Editing a minibinder against a YokU family protein

Our target is a YokU family protein from Bacillaceae, or possibly one domain of it, with this sequence: MECLWCEEEGAETFLNTVYWELPDGSRSIELKNVPSVKCRACGVDYQEEDIIEKIETQLLLVETKQLPSSVNYEDFIKMPRCLKKNYLK

The minibinder we start from, our first reference, is: ENISLEEIDKKEFRELKAKSKYIREQMSIDDDDKKYNFSFYIVILPDGQQILLIPVIVENKIRFFYLEVPKMSKKELRKKIIKIAKEIIKQL

In silico complex, binder last:
């Protein structure tokens, strides 16, 4: 596949361990087995937009005080979300 | 040619990010047995200025960088981002 960053062919999907800042920047979490792309041409690893959006959305909605420092991506995505606020609907 | 990177603190990162809409990109680079995780927030400030906010995670530490950029396509910006990421690695 074509690399998002360098546009060369040869990028491949893989499961990667990634580090992600909390929305307030207070700390990072380790997300294991995240669907990712590795480019052999430029050496960059990244996530496609839909994966980024899933992670970002979940981080905004979970109780971050309950997040462990390391968690599997599939478990993270399934974590219970906080109570909705009216203005967030 | 010149990249005018500025390191900012966590409070400034939060305040700038909260001011406006943004697009977020993510990538990582391995260098000298260290993995550098980069987030790039493309933010348009209320005065119309466009900036990049760049949390960098390496060895369980978060540092935040800031850079003013002209408005450009995502494709053009991604080419510039590779160069910016490598410059940050040199400073860390």
């Amino acid at each position: 596949m074509e690399c998002l960053w360098c546009e060369e062919e040869g990028a491949e999907t893989f499961l990667n361990t990634v580090y992600w800042e909390l929305p307030d920047g207070s700390r990072s979490i380790e997300l294991k087995n995240v669907p990712s792309v590795k480019c052999r041409a430029c050496g960059v690893d990244y996530q496609e937009e839909d994966i980024i959006e899933k992670i970002e959305t979940q981080l905004l909605l979970v109780e971050t005080k309950q997040l462990p420092s390391s968690v599997n991506y599939e478990d993270f995505i399934k974590m219970p979300r906080c109570l909705k606020k009216n203005y967030l609907k | 040619e010149n990249i005018s990177l500025e390191e900012i603190d966590k409070k400034e990162f939060r305040e700038l990010k909260a001011k406006s809409k943004y697009i977020r990109e993510q990538m990582s680079i391995d260098d000298d047995d260290k993995k550098y995780n980069f987030s790039f927030y493309i933010v348009i400030l209320p005065d119309g200025q466009q900036i990049l906010l760049i949390p960098v995670i390496v060895e369980n530490k978060i540092r935040f960088f800031y850079l003013e950029v002209p408005k450009m396509s995502k494709k053009e910006l991604r080419k510039k981002i590779i160069k910016i990421a490598k410059e940050i690695i040199k400073q860390l």

Every structure and outcome here is a computer prediction, and none is a laboratory measurement.

We begin with the binder edits Gln26Trp and Met27Asn, a variant predicted to bind far more weakly than the reference. In the binder's first strand, Gln26 rests against the target's Trp20 and Ile52, and Met27 against its Trp5 and Val44. The replacements only graze the target. Tryptophan may be too bulky for one spot and asparagine too short and polar for the other, so we keep the reference.

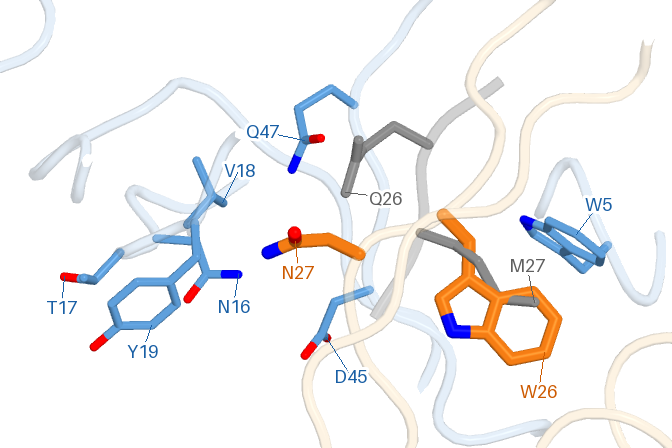
Gln26Trp and Met27Asn near the target's Trp5, Tyr19 and Asp45, with old side chains gray, new ones orange and target residues blue. Dashes in these pictures mark polar contacts in a single prediction; a bond that most other predictions lack is treated as absent in the text.

Owing to Asn37Thr and Lys75Leu, the modelled complex weakens in step two. Threonine, in the second strand, still touches the target's Tyr19 but loses the hydrogen bond to its backbone. Leucine, in the second helix, stays against the target's Glu7 but has no charge for a salt bridge. We cannot separate the two losses, and neither edit stays.

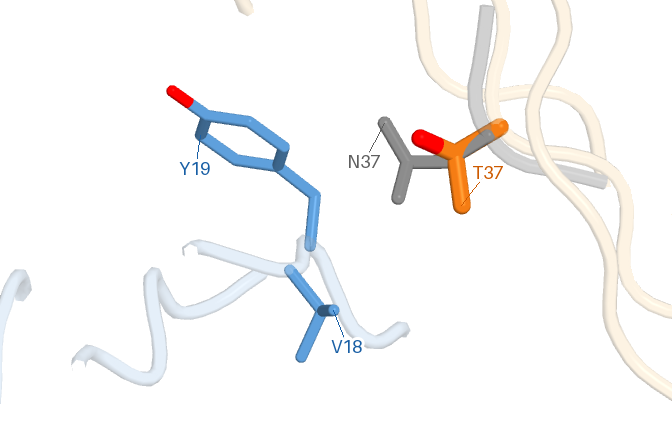
Asn37Thr beside the target's Val18 and Tyr19.

In step three, Phe13Leu, Glu25Pro and Ile57Leu are predicted to be highly unfavorable for binding. The variant has no reliable placement on the target, so we have only the old contacts to read. Phe13 meets the target's Gly25, Glu25 its Trp5, and Ile57 its Tyr19, Trp20, Glu21 and Ser28. Proline lacks a backbone NH and could disrupt the first strand, though any of these edits may contribute.

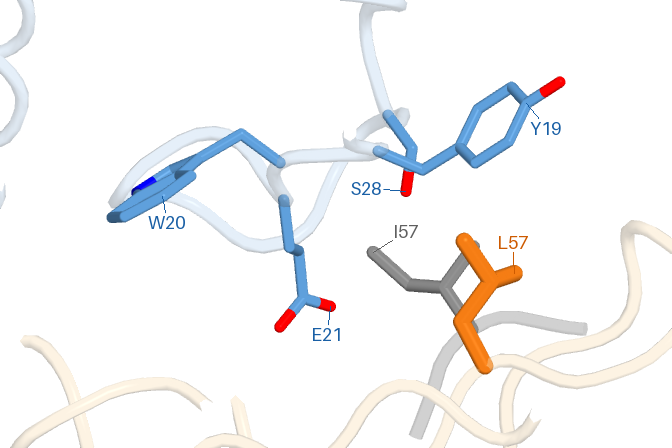
Ile57Leu with the target's Tyr19, Trp20, Glu21 and Ser28.

For step four, with Arg24Phe, Gln26Met and Asn37Met, the predicted strength of binding shrinks sharply. Again, no trustworthy arrangement emerges. In the reference, the binder's Arg24 forms salt bridges with the target's Glu21 and Glu56, which phenylalanine cannot do. Making all three positions nonpolar may suit this acidic surface poorly, and we drop the set.

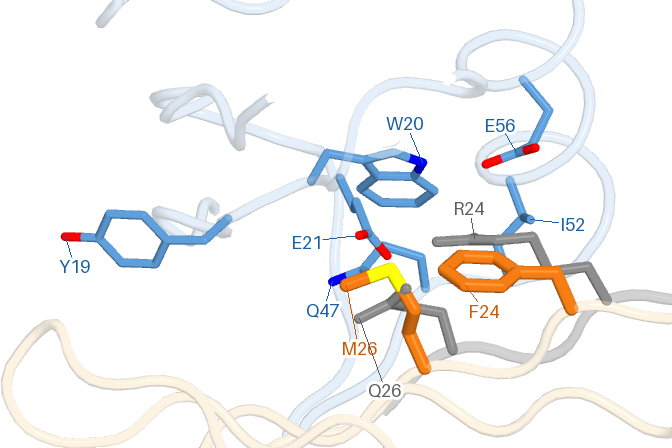
Gln26Met and Arg24Phe with the target's Trp20, Glu21, Ile52 and Glu56.

The step five variant, Asn37Gln, Ser39Thr and Lys79Glu, set against the reference, is a much weaker binder in the prediction. Gln37 touches the target's Tyr19 without bonding to its backbone, and Thr39 loses serine's hydrogen bond to the target's Glu21. Position 79, only loosely near the target's Glu7 before, makes no lasting contact. The whole binder shifts, which makes blame hard to assign, and the reference stands.

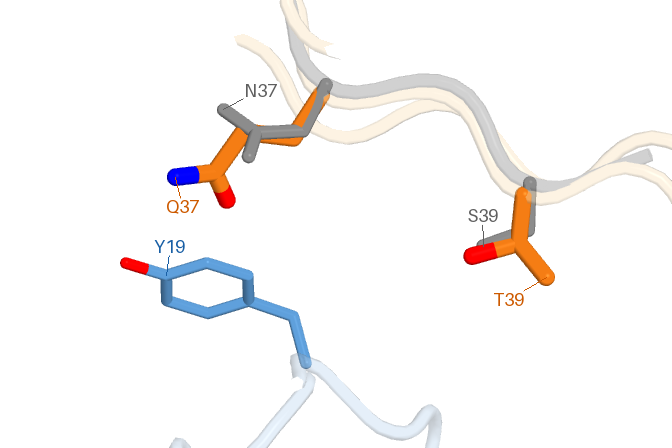
Asn37Gln and Ser39Thr near the target's Tyr19, with the old binder laid onto the new pose.

With Pro55Ala and Ile82Met, in step six, predicted affinity for the target is higher than the reference's. Alanine keeps proline's contact with the target's Glu21 and restores a backbone NH, which may suit the third strand. In the second helix, the longer, flexible methionine keeps the target's Trp5 and also reaches its Val44, plausibly filling out a hydrophobic patch. The binder's Arg24 gains the target's Ile52 too. Both edits go into the new reference.

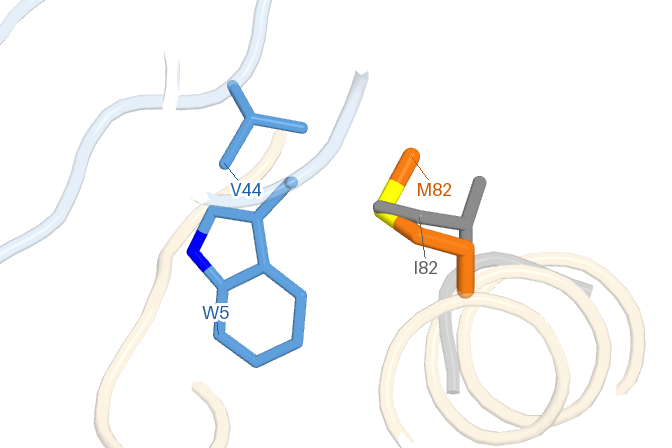
Ile82Met with the target's Trp5 and Val44.

Step seven's variant, Lys17Arg, Met27Trp and Lys75Ala, is expected to show weaker binding than that reference. Arg17 preserves the hydrogen bond to the backbone of the target's Pro23, and Trp27 adds the target's Tyr46 to methionine's contacts. Ala75, however, gives up the salt bridge to the target's Glu7. That loss, or crowding by tryptophan, may outweigh the added contact, and we keep none of them.

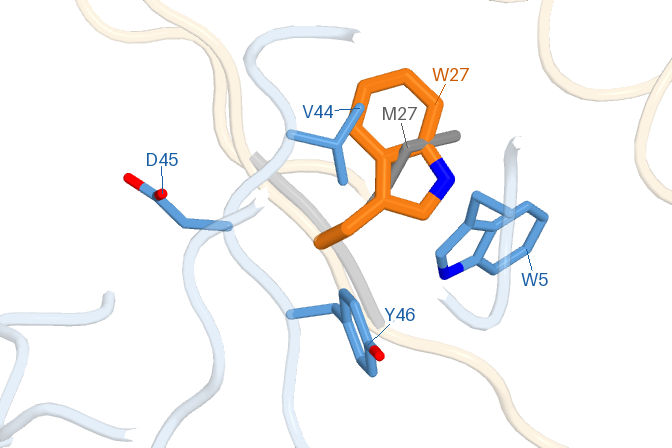
Met27Trp among the target's Trp5, Val44, Asp45 and Tyr46.

Owing to Lys10Arg, Tyr41Lys and Lys75Arg, the computed complex weakens in step eight. Arg10 extends from the target's Gly25 to its Ser26, and Arg75 retains the Glu7 salt bridge. Lys41 trades tyrosine's hydrogen bond and packing at the target's Glu21 for salt bridges to Glu21 and Glu56. Meanwhile, the binder's Arg24 loses the target's Glu21, Trp20 and Ile52. Perhaps the two positive side chains compete for the same place, and the reference holds.

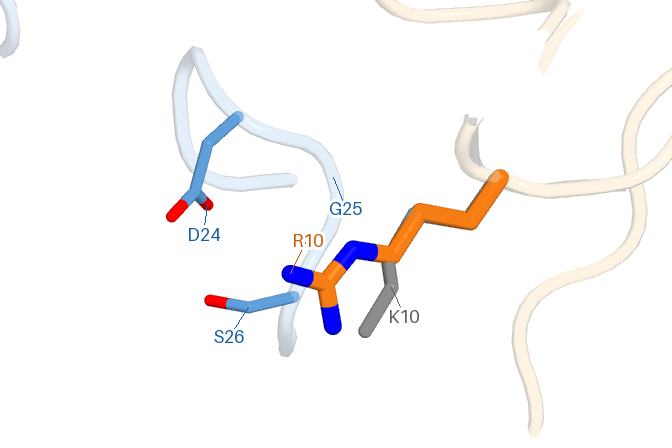
Lys10Arg beside the target's Asp24, Gly25 and Ser26.

In step nine, Lys17Leu, Asn37Tyr and Met82Arg are together strongly unfavorable for predicted binding. Leu17 cannot donate the hydrogen bond to the target's Pro23 backbone, while Tyr37 lies against the target's Tyr19 without asparagine's backbone bond. Arg82 keeps the target's Trp5 but exchanges Val44 for Cys6, bringing a charge to a patch that probably prefers a hydrophobic partner. We discard this variant.

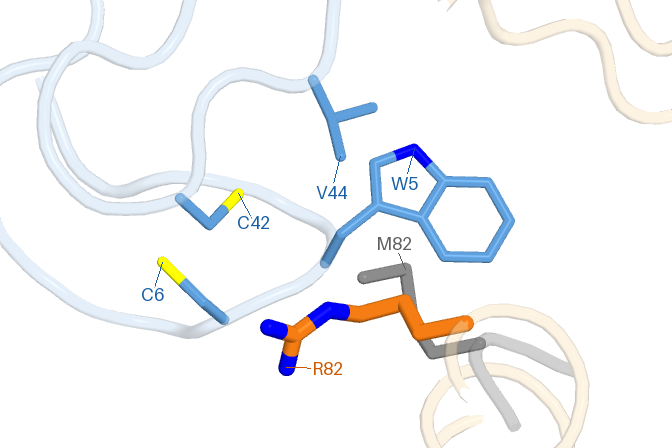
Met82Arg with the target's Trp5, Cys6, Cys42 and Val44.

For Lys17Arg with Ala55Asp, step ten, the modelled strength of binding falls steeply. Arg17 bonds to the backbone of the target's Leu22 as well as Pro23. But Asp55 hardly meets the target's Glu21, and the binder's Arg24 loses its salt bridge to that glutamate. Repulsion between neighboring acids is a reasonable inference, and both edits are set aside.

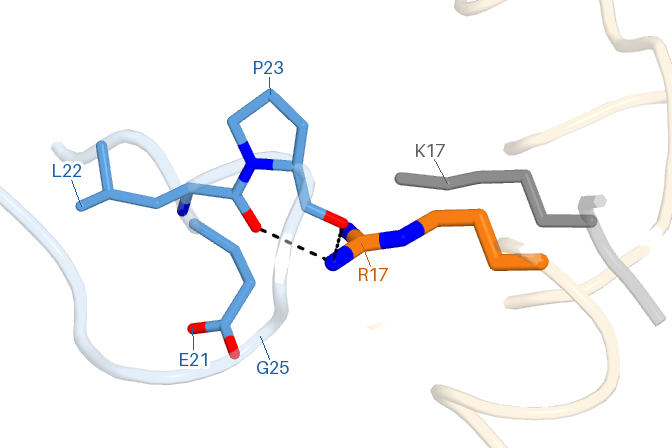
Lys17Arg near the target's Glu21, Leu22, Pro23 and Gly25.

Step eleven's variant, Lys10Tyr, Arg24Leu and Arg78Trp, set against the reference, is predicted to be a weaker binder. Tyr10 still meets the target's Gly25, and Trp78 its Leu4 and Trp5. Leu24 stays against the target's Ile52 and Glu56 but loses Trp20 and the salt bridges. As in step four, this hints that position 24 needs its positive charge, and we keep the reference.

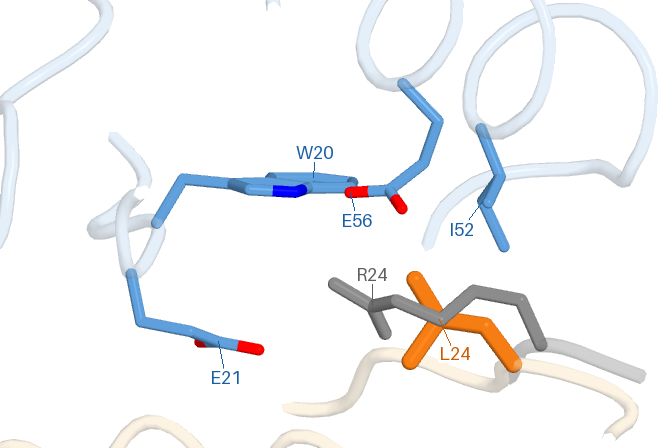
Arg24Leu with the target's Trp20, Glu21, Ile52 and Glu56.

With Ser28His, Ala55Phe and Ile57Leu, in step twelve, computed affinity is far lower than the reference's. His28 keeps the backbone pairing with the target's Asp45 and adds hydrogen bonds to its Asn16 and Asp45. Phe55 still touches the target's Glu21, but Leu57 retains only Tyr19 of isoleucine's partners. A large ring at 55 and altered branching at 57 may spoil the third strand's fit, so nothing carries forward.

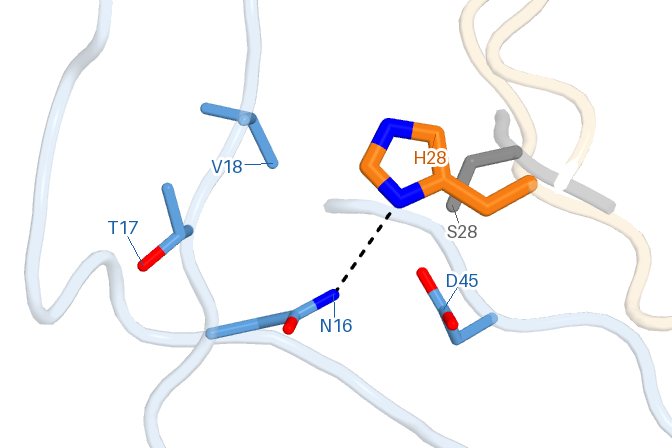
Ser28His with the target's Asn16, Thr17, Val18 and Asp45.

The step thirteen variant, Ile57Trp, Phe64Leu and Met82Leu, is expected to show far weaker binding than the reference. Despite its size, Trp57 touches only the target's Tyr19. Leu64, in the fourth strand, loses the target's Gly25, and Leu82 keeps Trp5 but no longer reaches Val44. All three remain hydrophobic, which suggests that shape matters here. The reference is unchanged.

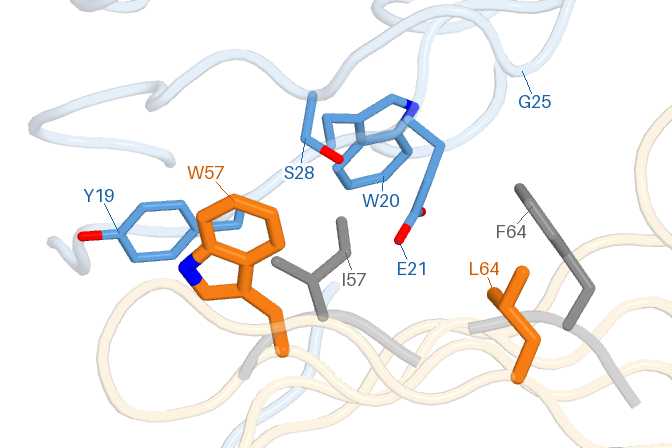
Ile57Trp and Phe64Leu with the target's Tyr19, Trp20, Glu21, Gly25 and Ser28.

Owing to Asn37Tyr and Ile62Leu, the predicted complex weakens in step fourteen. Tyr37 covers the target's Val18 and Tyr19, without the backbone bond. Leu62, in the fourth strand, keeps the target's Arg27 but swaps Ser28 for Glu21. Elsewhere, the binder's Arg24 loses the target's Trp20 and the Glu21 salt bridge, and its Lys17 lets go of the target's Pro23. These indirect changes may be the cost, and we leave the pair behind.

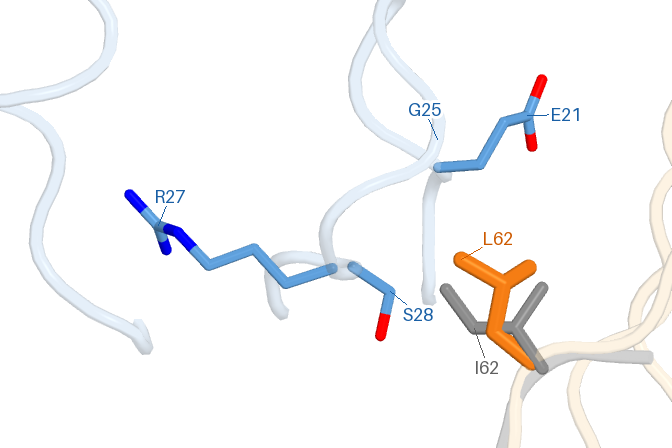
Ile62Leu among the target's Glu21, Gly25, Arg27 and Ser28.

In step fifteen, Phe13Trp, Arg24Lys and Asn37Tyr are predicted to be favorable for binding. Phe13, in the first helix, has no persistent contact in the current reference, whereas the larger tryptophan reaches the target's Glu21 and Gly25. Lys24 preserves arginine's packing and salt bridges, and Tyr37 again covers the target's Val18 and Tyr19. The binder's Lys35 also trades hydrogen bonds for a salt bridge to the target's Asp45. Tyr37 appeared in two losing variants, so its company seems to matter. We cannot credit any single edit, and all three enter the new reference.

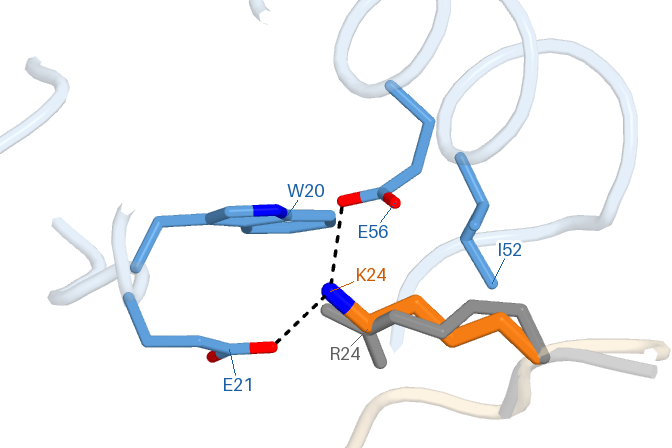
Arg24Lys with the target's Trp20, Glu21, Ile52 and Glu56.

For Ile23Lys with Ile62Leu, step sixteen, the predicted strength of binding persists at about the same level. Position 23, previously without a stable partner, gains a salt bridge to the target's Glu49. Leu62 keeps the target's Arg27 and exchanges Ser28 for Glu21 and Gly25. These new contacts bring no evident benefit, so the reference stays.

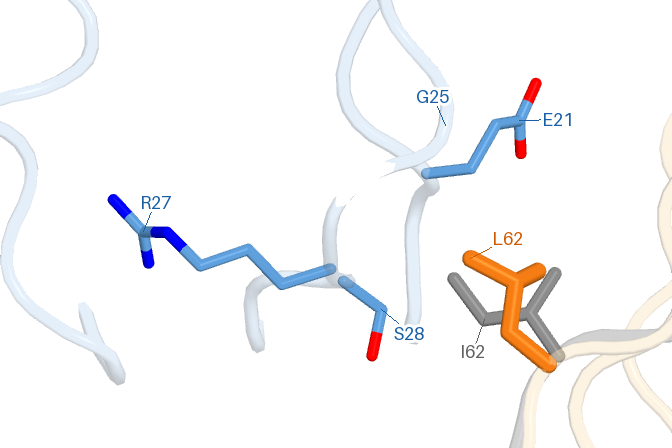
Ile62Leu beside the target's Glu21, Gly25, Arg27 and Ser28.

Step seventeen's variant, Arg14Val, Ile57Val and Lys83Ala, set against the reference, is a roughly equivalent binder in the prediction. Val14 touches the target's Asp24 without arginine's backbone hydrogen bond, and position 83 has no regular contact either way. Val57 keeps the target's Tyr19 and Ser28 but loses Trp20 and Glu21. Unlike leucine and tryptophan, valine shares isoleucine's branching next to the backbone, which may explain why it is tolerated. We retain the reference.

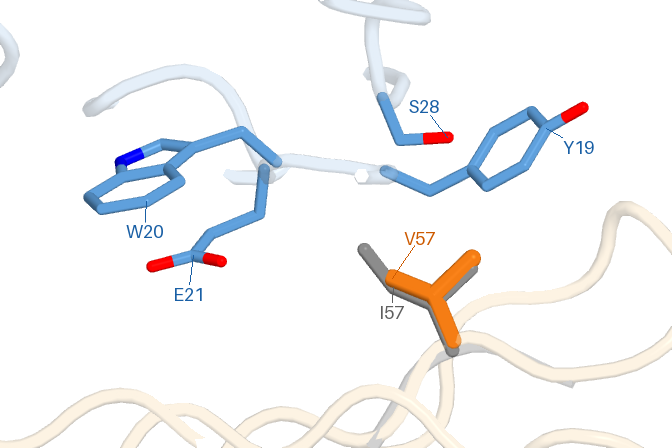
Ile57Val with the target's Tyr19, Trp20, Glu21 and Ser28.

The best design overall comes from step fifteen, carries Phe13Trp, Arg24Lys, Asn37Tyr, Pro55Ala and Ile82Met, and is predicted to bind far better than the start, with a confidently modelled interface: ENISLEEIDKKEWRELKAKSKYIKEQMSIDDDDKKYYFSFYIVILPDGQQILLIAVIVENKIRFFYLEVPKMSKKELRKKIMKIAKEIIKQL

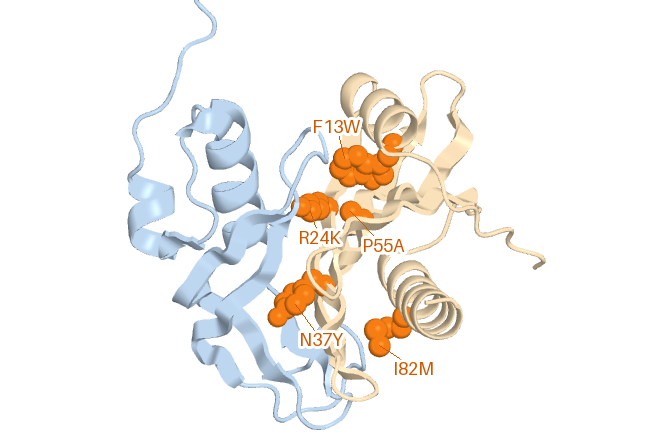
The final complex, with the target pale blue, the binder pale orange and side chains that differ from the start as orange spheres.

So what does this target want? The predictions favor a binder whose first strand pairs, through Gln26 and Ser28, with the backbone of the target's Gln47 and Asp45. They favor lysine or arginine at binder position 24, facing the target's Glu21 and Glu56, with the binder's Ser39 and Tyr41 also bonding to Glu21. The binder's Lys17 and Lys75 supply polar links to the target's Pro23 backbone and Glu7.

For packing, the predictions favor methionines at binder positions 27 and 82 against the target's Trp5 and Val44. They also favor a small residue at 55, isoleucine or valine at 57, and aromatic rings at 13 and 64 over the target's Gly25. Tyrosine at 37 can cover the target's Val18 and Tyr19 in the right company.

Since the edits came in groups, the warnings are inferences. The predictions lean against a nonpolar residue at binder position 24, proline at 25, an acid or large ring at 55, leucine or tryptophan at 57, and a charge at 82. Above all, they disfavor new contacts that come at the expense of the existing fit around the target's Trp20 and Glu21.